# Minibinder against a rhodanese-like domain protein from Marinobacter: design notes

The target was a rhodanese-like domain-containing protein from an unclassified Marinobacter, and the binder was a 74-residue helical minibinder. Every effect reported here was read from a structure prediction model's scoring of the interface, so structures and outcomes alike were computed, not measured. Whether any of these designs really binds is unknown.

Target sequence: MRLLLSVLLITFGLSFHASADEALSLTPQETYDLVQTQGDQMLFIDVRDPVEIMFIGFTDVADKNIPFMLADRSKFLSDKGRFAMHPNPDFTASVEQALKDKGLSKDALIVTMCRSGSTRGKPSADFLLERGFTNVKYIDHGFQGSSSKEGKKAGMRIVNGWQNDGLPWSMTLNPEKIYQP

Starting binder sequence: MSFSEMENLSPEDRARIKKYVAEHPEEFTPKELEALNAMLASEDLEEFFEKHPAYAMIVYVLLKKLFKDGRINQ

The two are predicted to dock like this:
Amino acid sequence: MRLLLSVLLITFGLSFHASADEALSLTPQETYDLVQTQGDQMLFIDVRDPVEIMFIGFTDVADKNIPFMLADRSKFLSDKGRFAMHPNPDFTASVEQALKDKGLSKDALIVTMCRSGSTRGKPSADFLLERGFTNVKYIDHGFQGSSSKEGKKAGMRIVNGWQNDGLPWSMTLNPEKIYQP
Amino acid sequence: MSFSEMENLSPEDRARIKKYVAEHPEEFTPKELEALNAMLASEDLEEFFEKHPAYAMIVYVLLKKLFKDGRINQ
């Protein structure tokens, strides 16, 4: 009996130590629920490249697509098997304009979503926090989550993320929201 | 300045940037200095920017402004 209580305390302590990274992130479901209840008081942006979105899908629950990085198909990275990605130099100004269009200040909740959460979601949130936006989070696992490692579907992105969690999305893009340079 | 040009800064341009930052540290926030110094310490800028997208954004915005305003190379 007393040994089980000690295990619970250790488990509780481990959760406490992990909370700092989790405090910056939201799940897809948490983000959906926030938009349903307080969407007018926050900004939800998709920070993927619009060509990426055209082939993968978009959610109209997001307010706008504001790319953090843009694909450069003129430069192929042979060692990585993909095209280069370059930062969008207008990212901050575009976020400021989107807040202004909603009547929000830099203190409003901003949630960023990329494909998997880690490569553009978290970095874009970190970047905005450094630029004086005071309440920024990213969506853990992003829009499409991660690849399955096992079975006949190995390599397919079917593990976690907005799309795999069954939240609203479509292949029909909204021209009012999709980034057009 | 394009991002491709920034990924391929000459040793001369890197030296000019290093000199400018050393002479005008008050023009940069601590995070901007951190990003610039990390970039200047890197031997492979393409790899550095790939691994550090937030630093890539910070450095790109700063260098575009500095080159546009003529504070470097004029």

The modelled site on the target had a greasy centre and charged edges. Phe68, Pro87, Phe91 and Phe127 of the target formed the centre, with Pro123 nearby. Lys75, Lys80 and Arg82 gave one edge a positive charge, while Glu130 and Arg131 lay at another. In the starting binder, helix 5 covered the centre: Met57 touched Phe68, Pro87, Asn88, Phe91 and Phe127, and Ile58 also met Phe127. Binder Glu7 and Glu46 formed salt bridges with Lys75, Glu50 paired with Arg82, and Glu32 paired with Arg131. Each design below was compared with the reference, meaning the best design at that point.

1. The first design carried p.Ile58Leu, in helix 5. After this substitution, the binder was predicted to show a gain in affinity over the reference. Ile58 had packed against target Phe127; Leu58 kept that contact and added the carbon chain of Glu130. The extra contact may explain the gain, which came even though binder Glu32 now sat near Glu130, a pairing of like charges. Leu58 was carried forward.

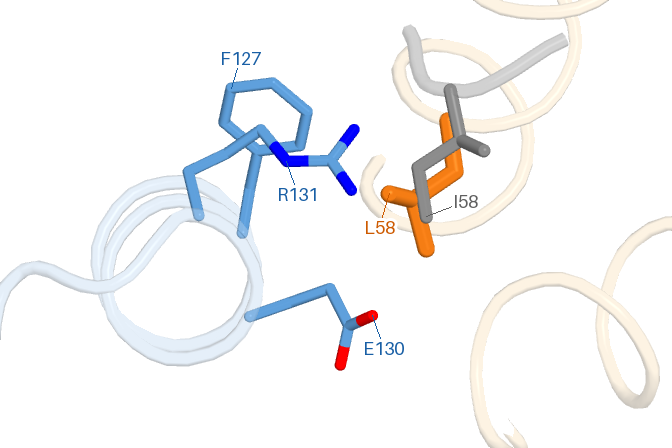
Close-up of p.Ile58Leu, with the old side chain in gray, the new one in orange, and target residues Phe127, Glu130 and Arg131 in blue. These views use one predicted model apiece and draw its polar contacts as dashes; a bond that most other predictions lack is treated as absent in the text.

2. The next design carried p.Met57Ile, at the middle of the helix 5 contact surface. The binder with this substitution was expected to bind the target far less avidly than the reference. Met57 had reached five target residues: Phe68, Pro87, Asn88, Phe91 and Phe127. With Ile57 the model no longer placed the binder with any confidence, so there were no new contacts to interpret. Isoleucine is shorter and branched close to the backbone, and it probably could not replace the long, flexible methionine. Met57 was retained.

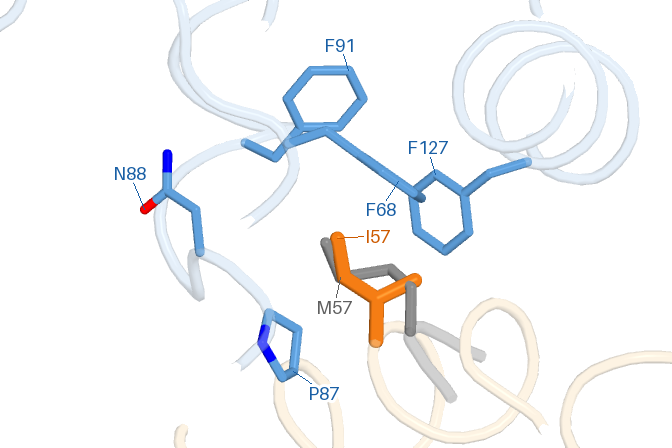
Close-up of p.Met57Ile, with target residues Phe68, Pro87, Asn88, Phe91 and Phe127.

3. This design carried p.Ala54Leu, near the start of helix 5. It was logged as likely to bind much more tightly than the reference, by prediction. Ala54 had offered only a small methyl group, which touched target Pro123. Leu54 packed against Asp126 and Phe127 instead, and binder Glu46 added packing on Lys75 to its existing salt bridge. A larger greasy side chain beside Phe127 probably buried more surface than alanine could. Leu54 joined Leu58 in the reference.

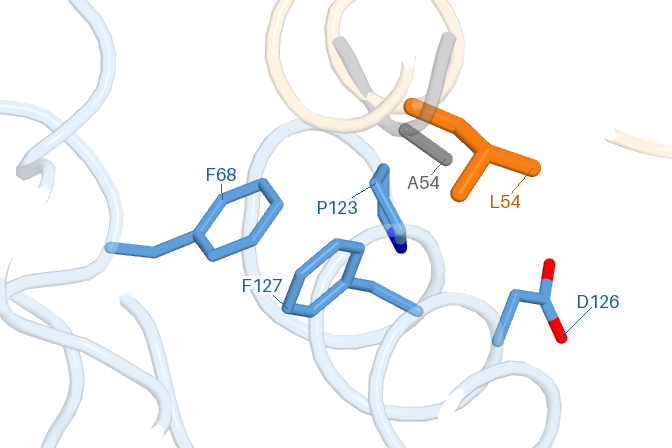
Close-up of p.Ala54Leu, with target residues Phe68, Pro123, Asp126 and Phe127.

4. Three substitutions came together here: p.Phe3Lys and p.Glu7Arg in helix 1, and p.Glu46Pro in helix 4. Introduced into the reference, they produced a predicted loss in binding to the target. Phe3 had packed on His86 and Pro87, and Lys3 kept only His86. Glu7 had paired with Lys75; Arg7 turned to Asp72 for a new salt bridge and also hydrogen-bonded to Ser74. Pro46 still touched Lys75 but, being uncharged, could not keep the salt bridge. Losing both acidic partners of Lys75 may have cost more than the new Asp72 pairing returned, though the three changes cannot be separated. None was kept.

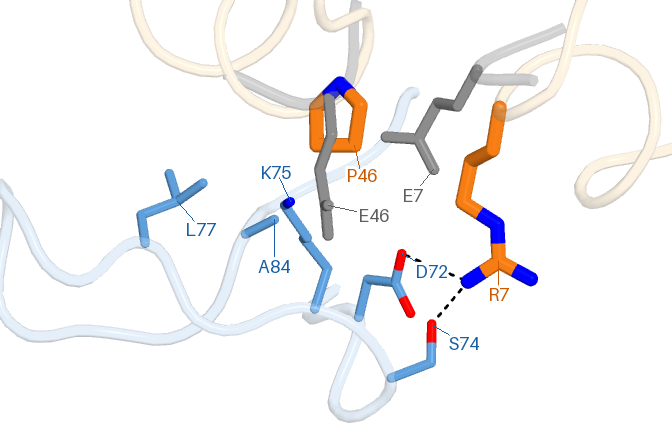
Close-up of p.Glu46Pro and p.Glu7Arg, the old binder laid onto the new pose, with target residues Asp72, Ser74, Lys75, Leu77 and Ala84.

5. This design combined p.Asp13Val in helix 2, p.Glu50Gln in helix 4 and p.Ala56Phe in helix 5. After these substitutions, the binder was predicted to show a gain in affinity over the reference. Residue 13 had no steady target contact before or after. Glu50 had packed on Leu77 and paired with Arg82. Gln50 gave up that salt bridge but hydrogen-bonded to Arg82 and to the backbone of Met85, and packed on Leu77 and Ala84. Ala56 had made only slight contact with Pro87, whereas Phe56 packed on both His86 and Pro87. The broader aromatic surface probably helped, but no share of the gain can be assigned to any one change. All three entered the reference.

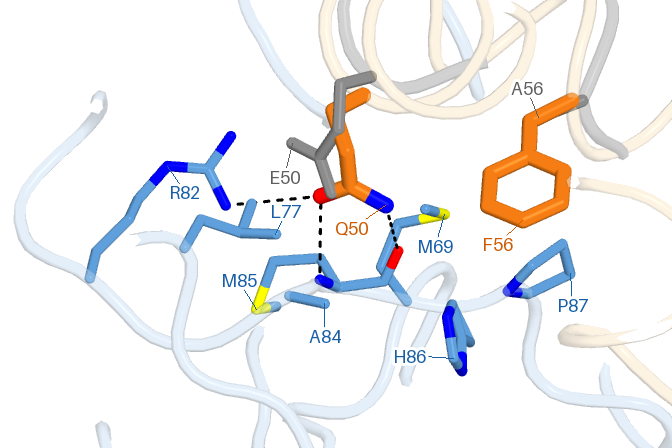
Close-up of p.Glu50Gln and p.Ala56Phe, with target residues Met69, Leu77, Arg82, Ala84, Met85, His86 and Pro87.

6. The substitutions here were p.Val21Ile in helix 2, with p.Val59Thr and p.Leu62Ile in helix 5. The binder with all three was expected to bind the target about as avidly as the reference. None of these positions had a steady target contact, before or after, which fits the flat result. The reference stood.

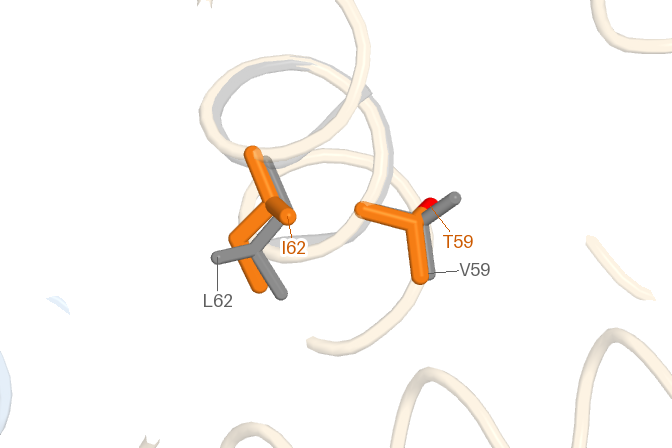
Close-up of p.Leu62Ile and p.Val59Thr, with no target residue near enough to be drawn.

7. This design combined p.Glu7Ser in helix 1 with p.Phe56His and p.Met57Leu in helix 5. It was logged as likely to bind far more loosely than the reference, by prediction. Glu7 had formed a salt bridge with Lys75 and a hydrogen bond to His86; the short, uncharged Ser7 made no steady contact. His56 still packed on His86 and Pro87, and Leu57 still touched Phe68, Pro87, Phe91 and Phe127. Nearby, Tyr60 lost Pro87 and Val61 lost Phe127. The lost charge pairing is one likely contributor, but the design did not show which substitution did the most harm. All three were dropped.

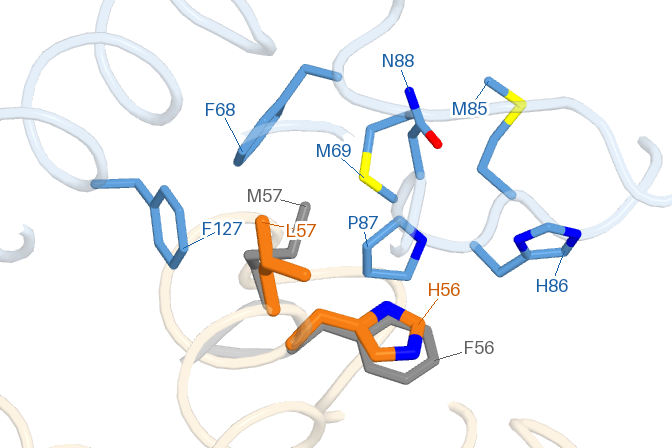
Close-up of p.Met57Leu and p.Phe56His, with target residues Phe68, Met69, Met85, His86, Pro87, Asn88 and Phe127.

8. Here p.Met57Ile was tried alone in the newer reference, which already held Leu54, Phe56 and Leu58. Introduced there, it produced a large predicted loss in binding to the target. Met57 had been packing on Phe68, Pro87, Phe91 and Phe127, and with Ile57 the model again gave no dependable placement. The improved surroundings did not make up for the missing methionine, whose length and flexibility the site seems to use. Met57 stayed.

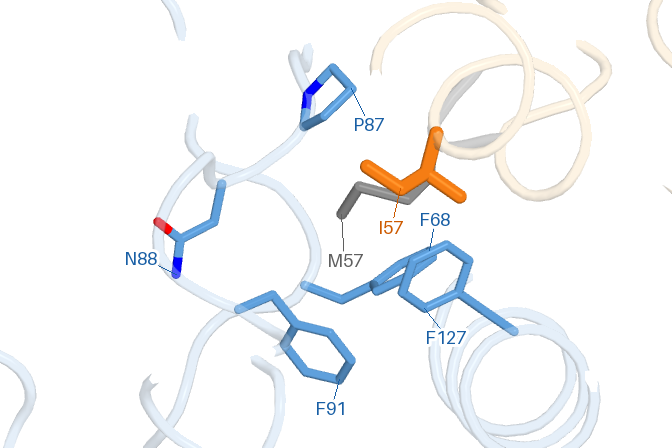
Close-up of p.Met57Ile, the variant laid onto the earlier design's pose, with target residues Phe68, Pro87, Asn88, Phe91 and Phe127.

9. This design carried p.Asn73Ser, in the loop at the binder's tail. After this substitution, the binder was predicted to show parity in affinity with the reference. Both residues are small and polar, and neither made a steady target contact. The reference was unchanged.

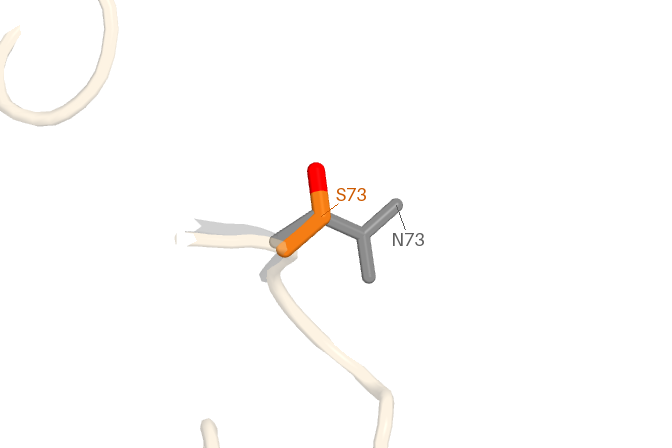
Close-up of p.Asn73Ser, with no target residue near enough to be drawn.

10. Here p.Arg14Lys and p.Arg16Lys in helix 2 were combined with p.Asn73Ser in the tail. The binder with all three was expected to bind the target about as avidly as the reference. The lysines preserved the positive charges, and all three positions lay clear of the target. Nothing was carried forward.

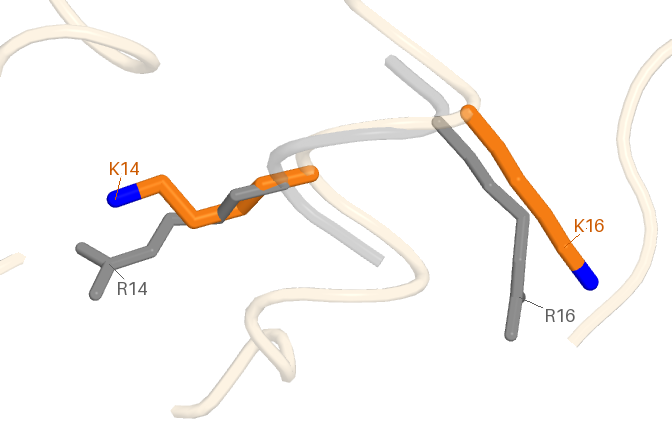
Close-up of p.Arg14Lys and p.Arg16Lys, with no target residue near enough to be drawn.

11. This design carried p.Arg14Lys alone. It was logged as likely to be on par with the reference, by prediction. One positive side chain replaced another at a helix 2 position without steady target contact. Arg14 was retained.

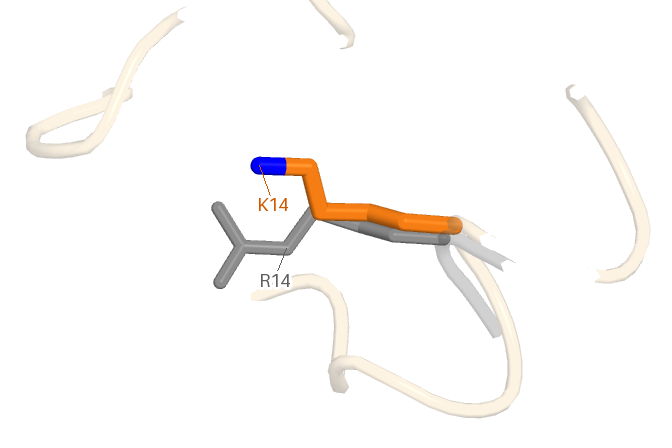
Close-up of p.Arg14Lys, with no target residue near enough to be drawn.

12. The substitution here was p.His52Asn, in the loop before helix 5. Introduced into the reference, it produced no net change in predicted binding to the target. Although residue 52 sat beside the interface residues Pro53 and Leu54 in sequence, neither histidine nor asparagine made a steady contact there. The reference kept His52.

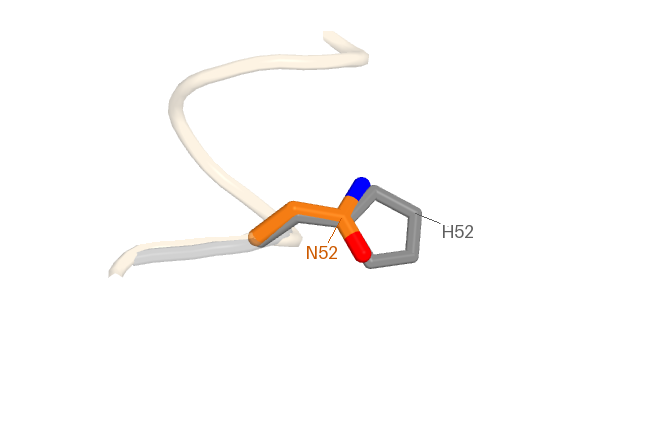
Close-up of p.His52Asn, with no target residue near enough to be drawn.

13. This design carried p.Leu62Ile alone, in helix 5. After this substitution, the binder was predicted to show parity in affinity with the reference. Residue 62 made no steady target contact in either form, and the swap kept its greasy character and approximate size. Leu62 remained.

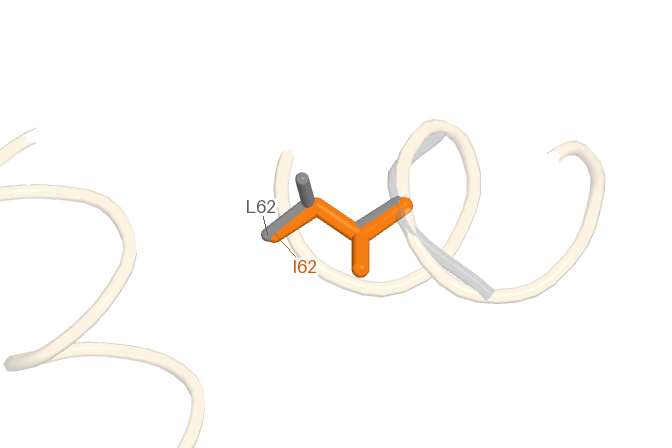
Close-up of p.Leu62Ile, with no target residue near enough to be drawn.

14. Here p.Ser4Glu and p.Met6Leu in helix 1 were combined with p.Val21Ile in helix 2. The binder with all three was expected to bind the target about as avidly as the reference. Glu4 brought a negative charge, but it found no steady partner on the target, and the other two positions also lacked contacts. The reference stood.

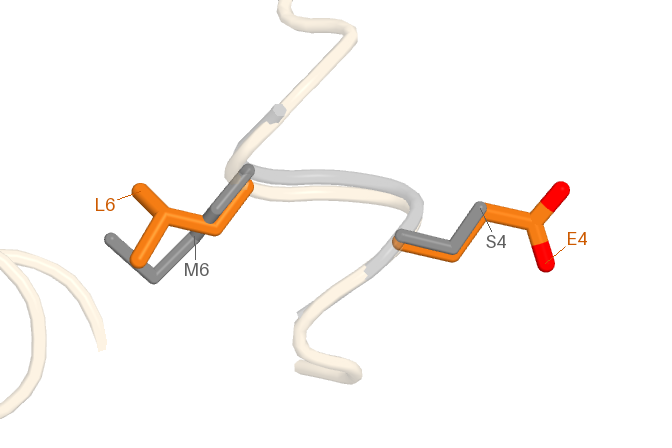
Close-up of p.Ser4Glu and p.Met6Leu, with no target residue near enough to be drawn.

15. This design carried p.Met57Tyr. It was logged as likely to bind far more loosely than the reference, by prediction. Tyr57 still packed on Phe68, Pro87, Phe91 and Phe127, and it gained a hydrogen bond to the backbone of Asn88. Pro53 also gained Pro123, while Tyr60 lost Pro89. These contacts do not explain so large a loss; the rigid, bulkier ring may simply have suited the space less well than methionine. Met57 was kept.

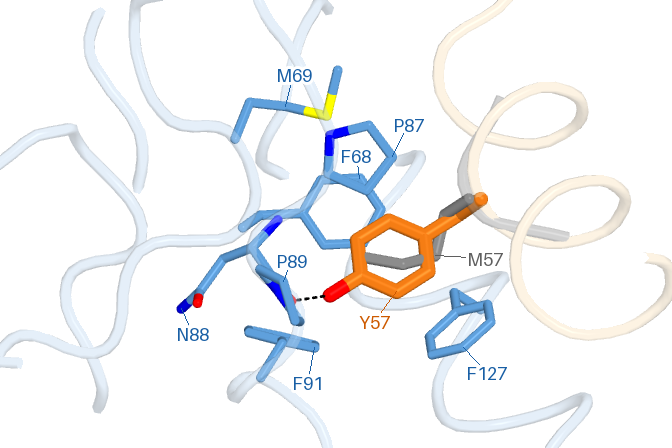
Close-up of p.Met57Tyr, with target residues Phe68, Met69, Pro87, Asn88, Pro89, Phe91 and Phe127.

16. The substitution here was p.Ser4Glu alone, in helix 1. Introduced into the reference, it produced no net change in predicted binding to the target. Neither side chain made a steady contact, so the added charge had no evident partner. Ser4 remained.

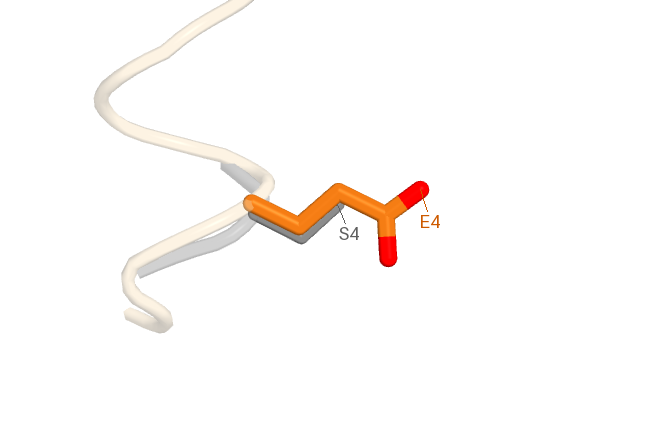
Close-up of p.Ser4Glu, with no target residue near enough to be drawn.

17. This design carried p.Phe56Trp, in helix 5. After this substitution, the binder was predicted to show parity in affinity with the reference. Phe56 had packed on His86 and Pro87; Trp56 kept Pro87 and exchanged His86 for Met69. Elsewhere, Glu46 lost its packing on Lys75 and Pro53 lost Met69. Both side chains are large and aromatic, which may be why the exchange was neutral. Phe56 was retained.

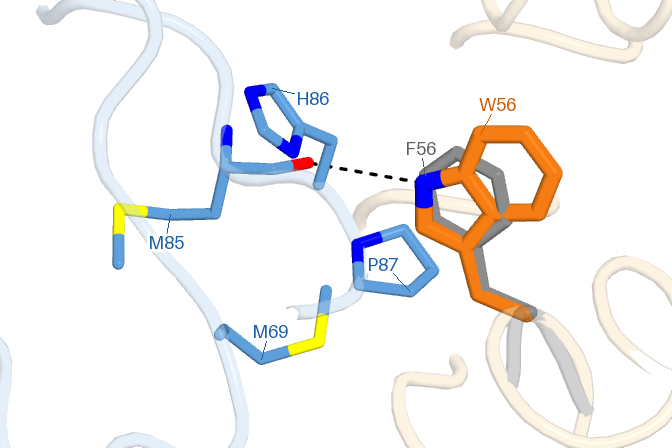
Close-up of p.Phe56Trp, with target residues Met69, Met85, His86 and Pro87.

The best design overall was therefore the reference set by design 5, with p.Asp13Val, p.Glu50Gln, p.Ala54Leu, p.Ala56Phe and p.Ile58Leu. It was predicted to bind far better than the starting binder.

Final binder sequence: MSFSEMENLSPEVRARIKKYVAEHPEEFTPKELEALNAMLASEDLEEFFQKHPLYFMLVYVLLKKLFKDGRINQ

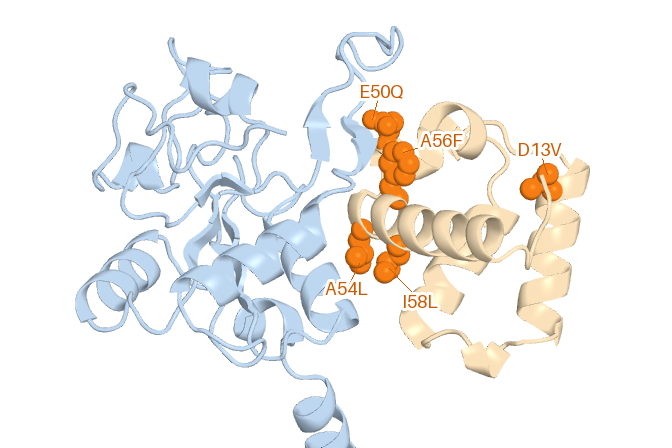
The whole final complex, with the target in pale blue, the binder in pale orange, and the side chains that differ from the start shown as orange spheres.

## What this target wants from a binder

The predictions favor a greasy helix 5 set against Phe68, Pro87, Phe91 and Phe127 of the target. Binder position 57 was the most sensitive: methionine is favored, isoleucine and tyrosine each brought a large predicted loss alone, and leucine did no better within a group of changes. Position 54 favors leucine over alanine, and position 58 favors leucine over isoleucine. Position 56 accepts phenylalanine or tryptophan equally. An aromatic there probably improves on alanine, but that change was never tested alone.

Around the greasy centre, the predictions favor acidic residues at binder positions 7 and 46, facing Lys75, and a phenylalanine at position 3 against His86 and Pro87. Designs that removed these were predicted to be worse, but always with other changes. Glutamine at position 50, bonded to Arg82 and the backbone of Met85, is a reasonable choice with the same doubt.

The main things to avoid are replacing Met57 and stripping away the negative charges that face Lys75. Changes at positions without steady target contact, such as 4, 14, 52, 62 and 73, were predicted to be neutral, so effort is better spent on the contact surface. A longer contact list is not enough by itself: Tyr57 kept its packing, gained a hydrogen bond, and was still predicted to be much worse.